# Shaping a minibinder for dTDP-4-dehydrorhamnose 3,5-epimerase

The target was a bacterial dTDP-4-dehydrorhamnose 3,5-epimerase.

Target sequence: MKITKTTIEGCLRVENTILEDDRGFFVETYRQSELSAALGRPYRFAQGNHSRSQPGVLRGFHTEPWDKLFYVASGTALCVVADTRPESPTFGRHERFLLGDEGTRDRVFIAEGLSNGFYTFSEVHYINDVSGEFTPEGRGGVIWNDPTLAIDWPVADPLLSEKDAGLPTLAQLHPDHSLVTAL

Starting binder sequence: QSSYYNFSSEEVDELFEEFMKSPDYKEYKKEYSSSSSSSSSSSSKSKLLFELLKKFLKKYRKKR

Backbone model:
């Protein structure tokens, strides 16, 4: 298992060897011992999540009080991580990942407080292992087309849930941050 | 071409910059962005976008 840093503090790319033949592929999504060694502490996930989305869906940006290890098990998605932590030295940065059948089989690890979302080019099966069991407290999000993040999504009108369509901008969340007050 | 081609973060940024500047994407954006209504289903729009992306990826991988 190979783990590499990204430009966002607390966002890591997780790569494993893909074994493939005429029948398909096999890939380990993580090994607990290697993940613990890379993070420098005993590490366990508390909950696993699986979602299926139709083509043209955008989910996010979601901010939760737990770490996430996510990947695309089937289909193809543009996945984005944004640093929306106002005290972070990498606040306002984003990283893009093309995951799934037409991208990579990599997993992406993100520390709690980072924001993530994805747009589906196809039907997508998305896996998200998390370090805490679900609780409604401490959860938030940022609007997908936030002008401060300025993410170049390949669509203007994705399918959004009512909740995701109503998420705030970074300017609304952090009105005094220097990156959101620049005009 | 293998569906398991690995992309670095820098490669994904470059890939999408080039894709979104391509004539096929610009034509798609002009046709489907001129209406604010959902006159066609998002599923149909995304299927076409995905076919354009796959066509672009095939060319992009050949140059590498």
């Amino acid at each position: 298992m190979k783990i590499t840093k990204t430009t966002i503090e607390g966002c890591l790319r997780v790569e494993n060897t893909i074994l493939e033949d005429d029948r398909g592929f096999f890939v380990e999504t993580y090994r607990q011992s290697e993940l613990s060694a890379a993070l420098g502490r005993p590490y366990r996930f508390a909950q696993g999540n699986h979602s299926r989305s139709q083509p043209g869906v955008l989910r996010g940006f979601h901010t939760e009080p737990w770490d996430k290890l996510f990947y695309v098990a089937s289909g193809t998605a543009l996945c984005v991580v944004a640093d929306t932590r106002p005290e972070s030295p990498t606040f306002g940065r984003h990283e893009r990942f093309l995951l799934g059948d037409e991208g990579t089989r990599d997993r992406v690890f993100i520390a709690e407080g980072l924001s993530n979302g994805f747009y589906t080019f196809s039907e997508v099966h998305y896996i998200n292992d998390v370090s805490g069991e679900f609780t409604p407290e401490g959860r938030g999000g940022v609007i997908w087309n936030d002008p401060t993040l300025a993410i170049d999504w390949p669509v203007a009108d994705p399918l959004l849930s009512e909740k995701d369509a109503g998420l705030p901008t970074l300017a609304q969340l952090h009105p005094d941050h220097s990156l959101v007050t620049a005009l | 071409q293998s569906s398991y081609y690995n992309f670095s973060s820098e490669e994904v940024d470059e890939l999408f910059e080039e894709f979104m500047k391509s004539p096929d994407y610009k034509e798609y954006k002009k046709e489907y962005s001129s209406s604010s209504s959902s006159s066609s289903s998002s599923s149909s729009k995304s299927k076409l976008l995905f076919e354009l992306l796959k066509k672009f990826l095939k060319k992009y991988r050949k140059k590498r």

All structures and effects on binding described here were computed with a model, not measured.

## The surfaces around target P154 and F121

The first trial made the M20H+F50L variant of the binder, which was predicted to have much lower affinity than the starting design. In helix 1, M20 had rested against target D152 and P154, whereas histidine hydrogen-bonded to D152 and left the proline. In helix 3, F50 had spread across target T76, E102, F121 and S122, but the smaller leucine reached only F121 and S122. Both mutations gave up packing, and this trial alone could not divide the blame. The starting design remained the template, the best design so far on which each trial was built.

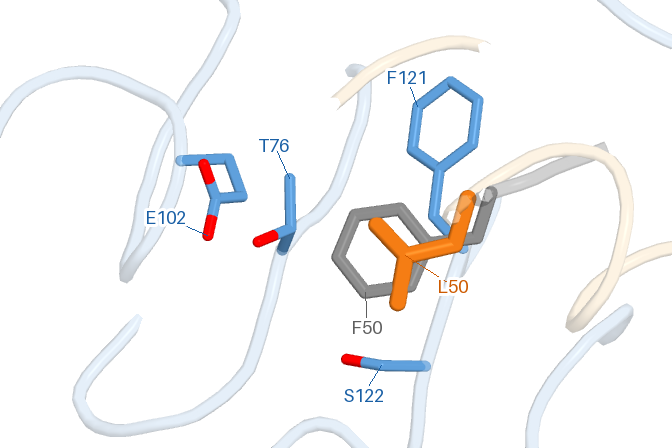
F50L beside target T76, E102, F121 and S122, with the old side chain in gray, the new one in orange and the target's residues in blue. The close-ups each come from a single predicted structure, whose polar contacts are dashed; a bond that most other predictions lack is treated as absent in the text.

Next came M20A, a predicted step down from the template. Alanine kept no steady contact with the target. Methionine's long, flexible side chain could lie against target D152 and the ring of P154, and a lone methyl group was probably too short to bridge the gap.

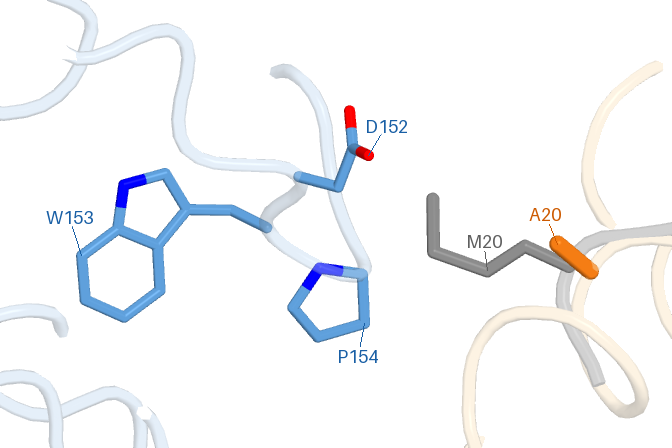
M20A near target D152, W153 and P154.

With L53R, the binder's predicted affinity fell sharply. L53, in helix 3, had packed against target F121. The model could not place the arginine variant with confidence, so its contacts are unknown. A long, charged side chain would plausibly be a poor replacement for leucine beside an aromatic ring.

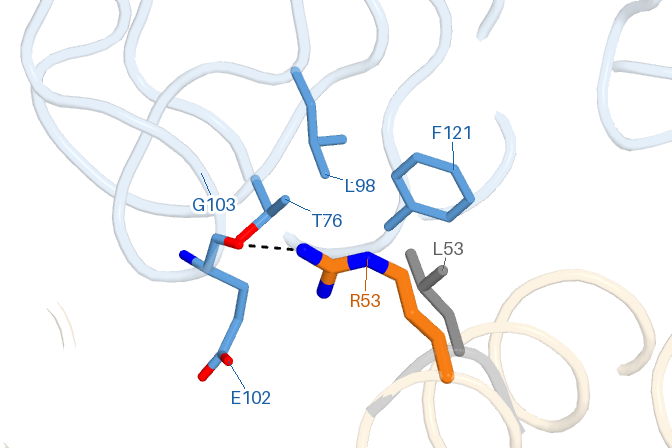
L53R among target T76, L98, E102, G103 and F121.

According to the model, M20H on its own decreased binding. Histidine again traded methionine's packing for a hydrogen bond to target D152, apparently a poor exchange. The decline was smaller than in the first trial, suggesting that F50L had added a cost of its own there.

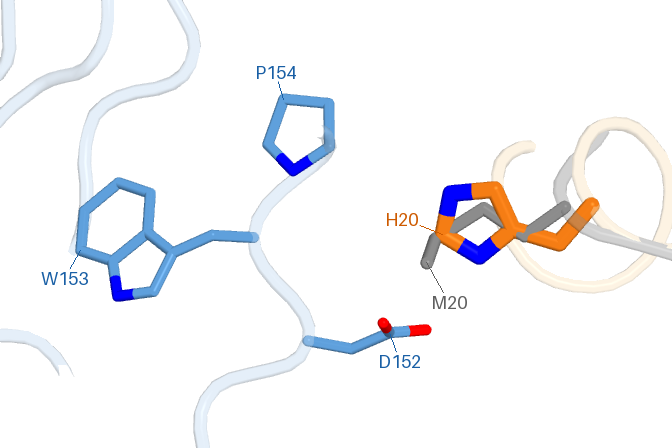
M20H next to target D152, W153 and P154.

F16Y+Y25E weakened predicted binding. At position 16 in helix 1, tyrosine covered the same hydrophobic target residues as phenylalanine: L78, L98 and F121. The visible loss was in helix 2, where Y25 had packed on target P154 and hydrogen-bonded to its backbone, while glutamate only grazed it.

Elsewhere, binder S9 gained a hydrogen bond to target E15, and binder K29 a salt bridge with target D152. Losing the ring at 25 is a reasonable explanation for the decline, though adding a hydroxyl at 16 in nonpolar surroundings may also have mattered.

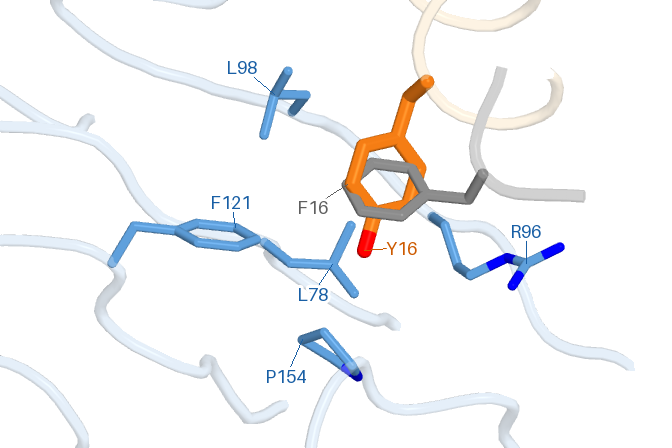
F16Y against target L78, R96, L98, F121 and P154.

## The N-terminal loop and the helix contacts

The next trial examined Y4F+S42K, and predicted binding was enhanced. In the binder's N-terminal loop, Y4 had packed on target I18 and E20, and phenylalanine also reached F25 and R105. In helix 3, S42 had only brushed the target. Lysine lay along target D157, P158 and L159 and hydrogen-bonded to the backbone of P158. Its long carbon chain and positive tip suit a loop that mixes nonpolar and acidic residues.

Binder S3 also gained a hydrogen bond to target E20, and binder Y5 engaged target E102 and G103, while binder R61 let go of E102. Either mutation could have supplied the gain, and both went into the new template.

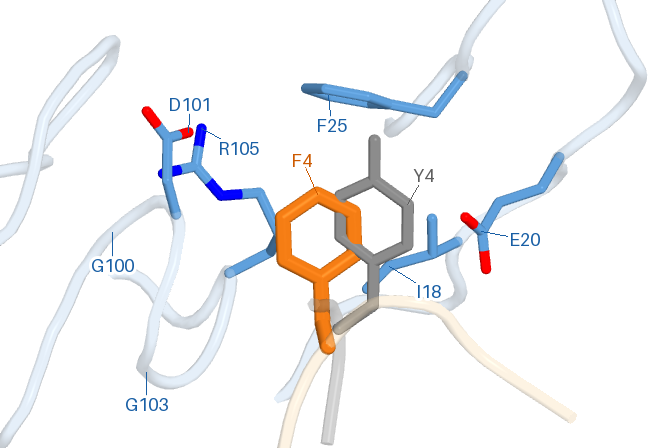
Y4F near target I18, E20, F25 and R105.

The S2Y+S3H+M20K+Y25F variant had far lower predicted affinity. Both serines had hydrogen-bonded to target E20, but tyrosine at 2 hardly met it and histidine at 3 held no steady contact. Lysine at 20 swapped packing on target P154 for a salt bridge with D152. Phenylalanine at 25 lacked the hydroxyl needed to bond to the P154 backbone.

In addition, binder E17 sat near the like-charged target D152, and binder F7 lost its packing on target L98, although binder R61 regained its salt bridge with target E102. Too much changed to single out a cause.

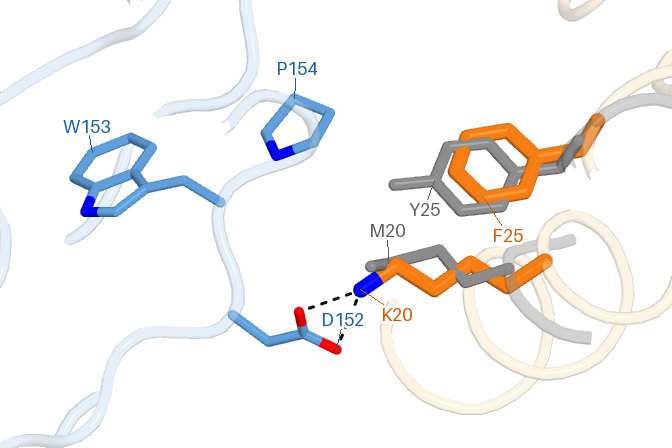
M20K and Y25F around target D152, W153 and P154.

D13Q+L53F was a large predicted regression from the template. D13, in helix 1, had formed a salt bridge with target R96, which neutral glutamine cannot do. Phenylalanine at 53 kept the nonpolar character of leucine but may have been too bulky beside target F121. No reliable binding pose emerged, so both explanations remain inferences.

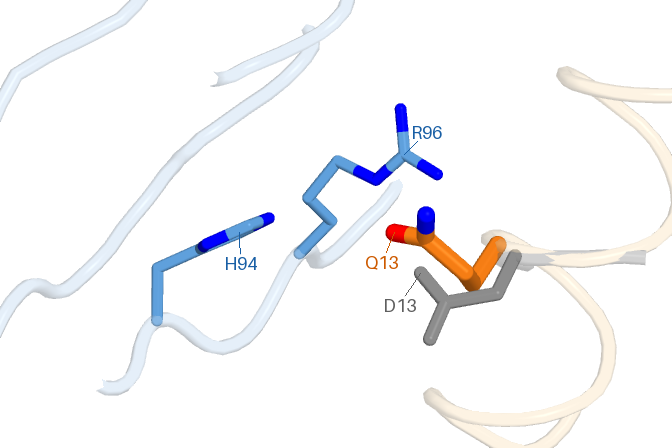
D13Q near target H94 and R96, with the variant laid onto the earlier design's pose.

With K45R, predicted affinity stayed about where it was. In helix 3, lysine had formed a salt bridge with target D157, while arginine kept the positive charge but made only glancing contact. That particular bridge seemed to contribute little, and the template was unchanged.

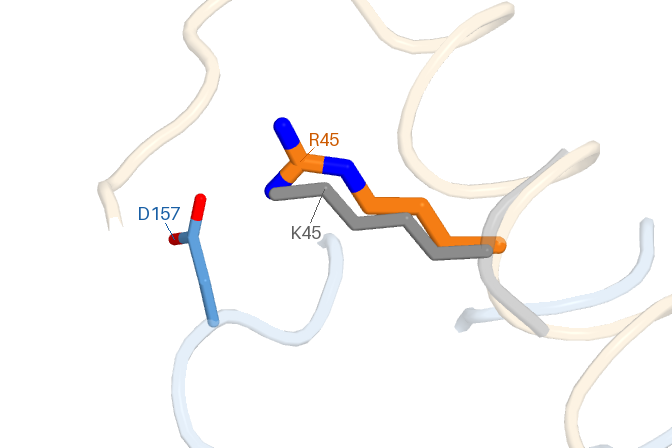
K45R beside target D157.

## Helix 3 and the target's F121 and P154

According to the model, Y5Q+K42P+L49E+L57F greatly decreased binding. Glutamine at 5 lost the tyrosine's contacts with target E102 and G103. Proline at 42, a residue that tends to disrupt helices, gave up lysine's hold on target D157 to L159. Glutamate at 49 still packed on target F121 and P154 and hydrogen-bonded to Y119, but it put a charge where leucine had met nonpolar rings. Phenylalanine at 57 made firmer contact with target L98.

The binder also shifted on the target. Its S9 and V12 found new partners, but its F4 came away from target I18, E20 and F25. The local gains evidently did not offset the wider disruption.

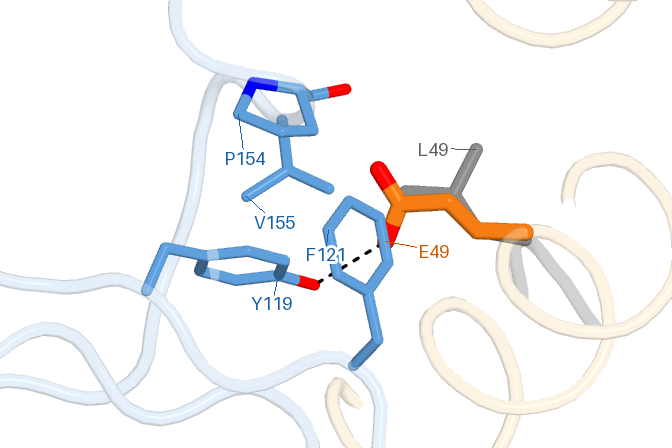
L49E among target Y119, F121, P154 and V155.

M20K alone strongly weakened predicted binding. Lysine packed on target D152, formed a salt bridge with it and hydrogen-bonded to the backbone of W153. Binder Y32 also picked up contacts with target D157. However, position 20 no longer packed on target P154, and neither did binder L49.

Alanine, histidine and lysine had now all lost the proline contact and all fared worse than methionine. Nonpolar cover for P154 therefore seemed more valuable than polar bonds to D152. This mutation may also account for much of the decline in the earlier variant that contained it.

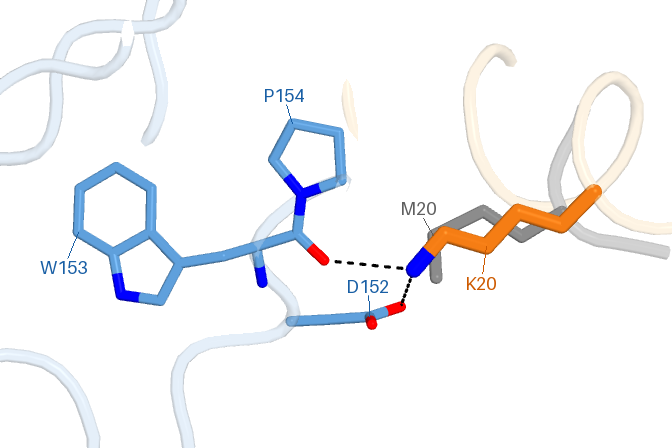
M20K alongside target D152, W153 and P154.

The following trial tested L53N, and predicted binding was greatly diminished. The model found no dependable pose, leaving nothing to compare with leucine's packing on target F121. Asparagine is close to leucine in size but polar, and it is less favorable in a helix. Together with the arginine result, this suggested that position 53 needs a hydrophobic side chain.

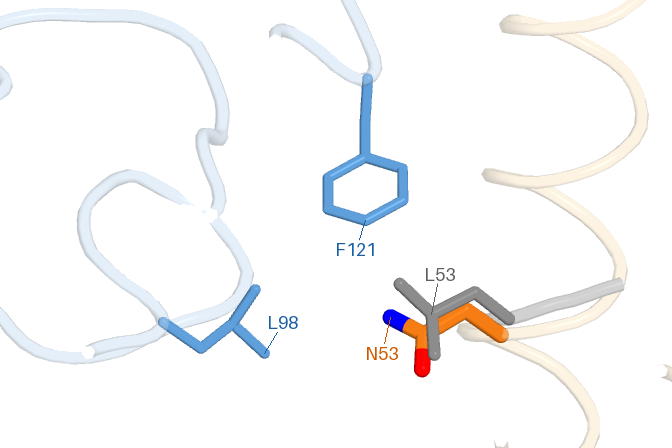
L53N near target L98 and F121.

## Contacts near target P55 and the N-terminal loop

The S46A variant was predicted to have higher affinity. In helix 3, serine had packed on target P55 and hydrogen-bonded to Y119 and the backbones of G56 and T120. Alanine kept only the P55 contact, while binder F16 gained packing on target P154.

The contacts alone do not readily explain this gain. Alanine favors helices, and a hydroxyl must shed water to enter an interface, so serine's bonds may not have repaid their cost. S46A joined the template.

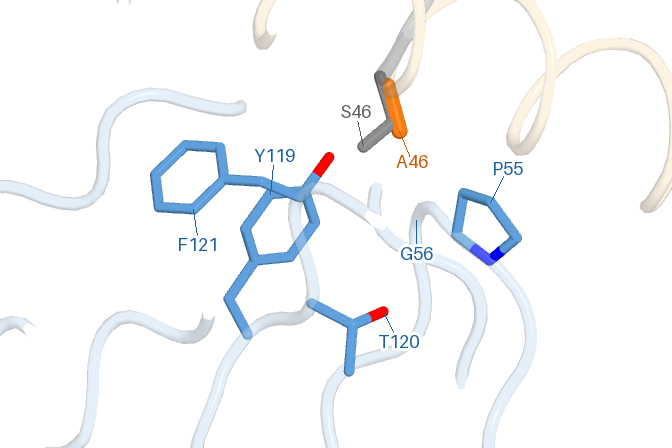
S46A among target P55, G56, Y119, T120 and F121.

F7Y+K29R+E31K+K45R was a predicted improvement on the template. Tyrosine at 7 kept the loop's backbone hydrogen bond to target R13 and its packing on L98, and also reached G103 and T104. In helix 2, arginine at 29 lightly touched target W153 to A156, where lysine had made no steady contact. Position 31 had no steady target contact before or after. Lysine at 45 had no lasting contact in this template, and arginine just skimmed target D157.

Binder R61 also regained a hydrogen bond to the backbone of target E102. The tyrosine's wider reach may have helped, as may extra positive charge facing an acidic target. K45R alone had earlier made little difference, but the other mutations were never separated. All four were carried forward.

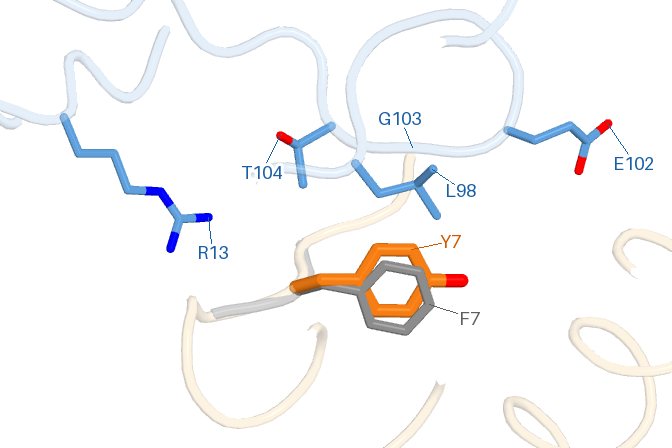
F7Y beside target R13, L98, E102, G103 and T104.

With F4Y, predicted affinity held roughly steady, and the template kept phenylalanine. The restored tyrosine packed on the same target residues: I18, E20, F25 and R105. Either ring seemed to serve here, which hints that S42K drove the earlier gain from Y4F+S42K, although the surrounding sequence had since changed.

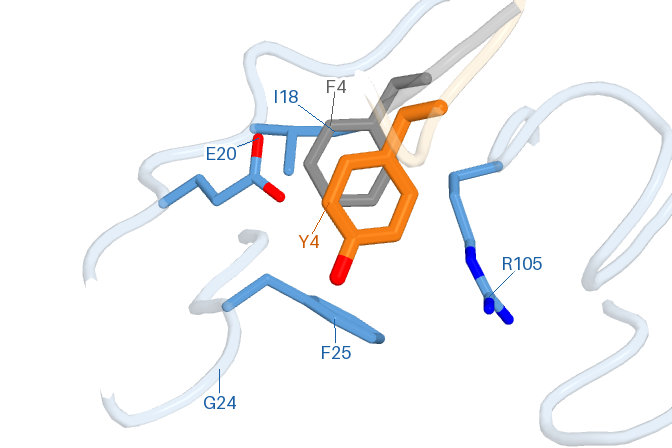
F4Y against target I18, E20, G24, F25 and R105.

## The whole interface

The best design carried Y4F+F7Y+K29R+E31K+S42K+K45R+S46A. It was predicted to bind far better than the starting design, and the model was confident in its interface.

Final binder sequence: QSSFYNYSSEEVDELFEEFMKSPDYKEYRKKYSSSSSSSSSKSSRAKLLFELLKKFLKKYRKKR

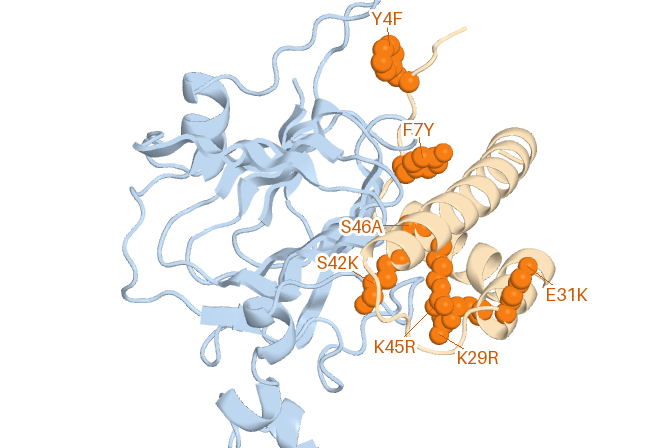
The final complex, with the target in pale blue, the binder in pale orange and the side chains that differ from the start as orange spheres.

The predictions favor a hydrophobic center on the binder, with F16, L49, F50 and L53 gathered around target F121, and M20 and Y25 covering target P154. The evidence is clearest for keeping methionine at 20 and leucine at 53. Beside target P55, they favor alanine over serine at binder position 46.

Around that center, they favor phenylalanine or tyrosine at binder position 4 and lysine at 42, along target D157 to L159. Position 45 tolerates lysine or arginine. The best design also has Y7 on target L98 and D13 paired with target R96, though neither position was tested alone.

The predictions argue against shrinking the central packing residues or making them polar or charged, even when the swap offers a new hydrogen bond or salt bridge.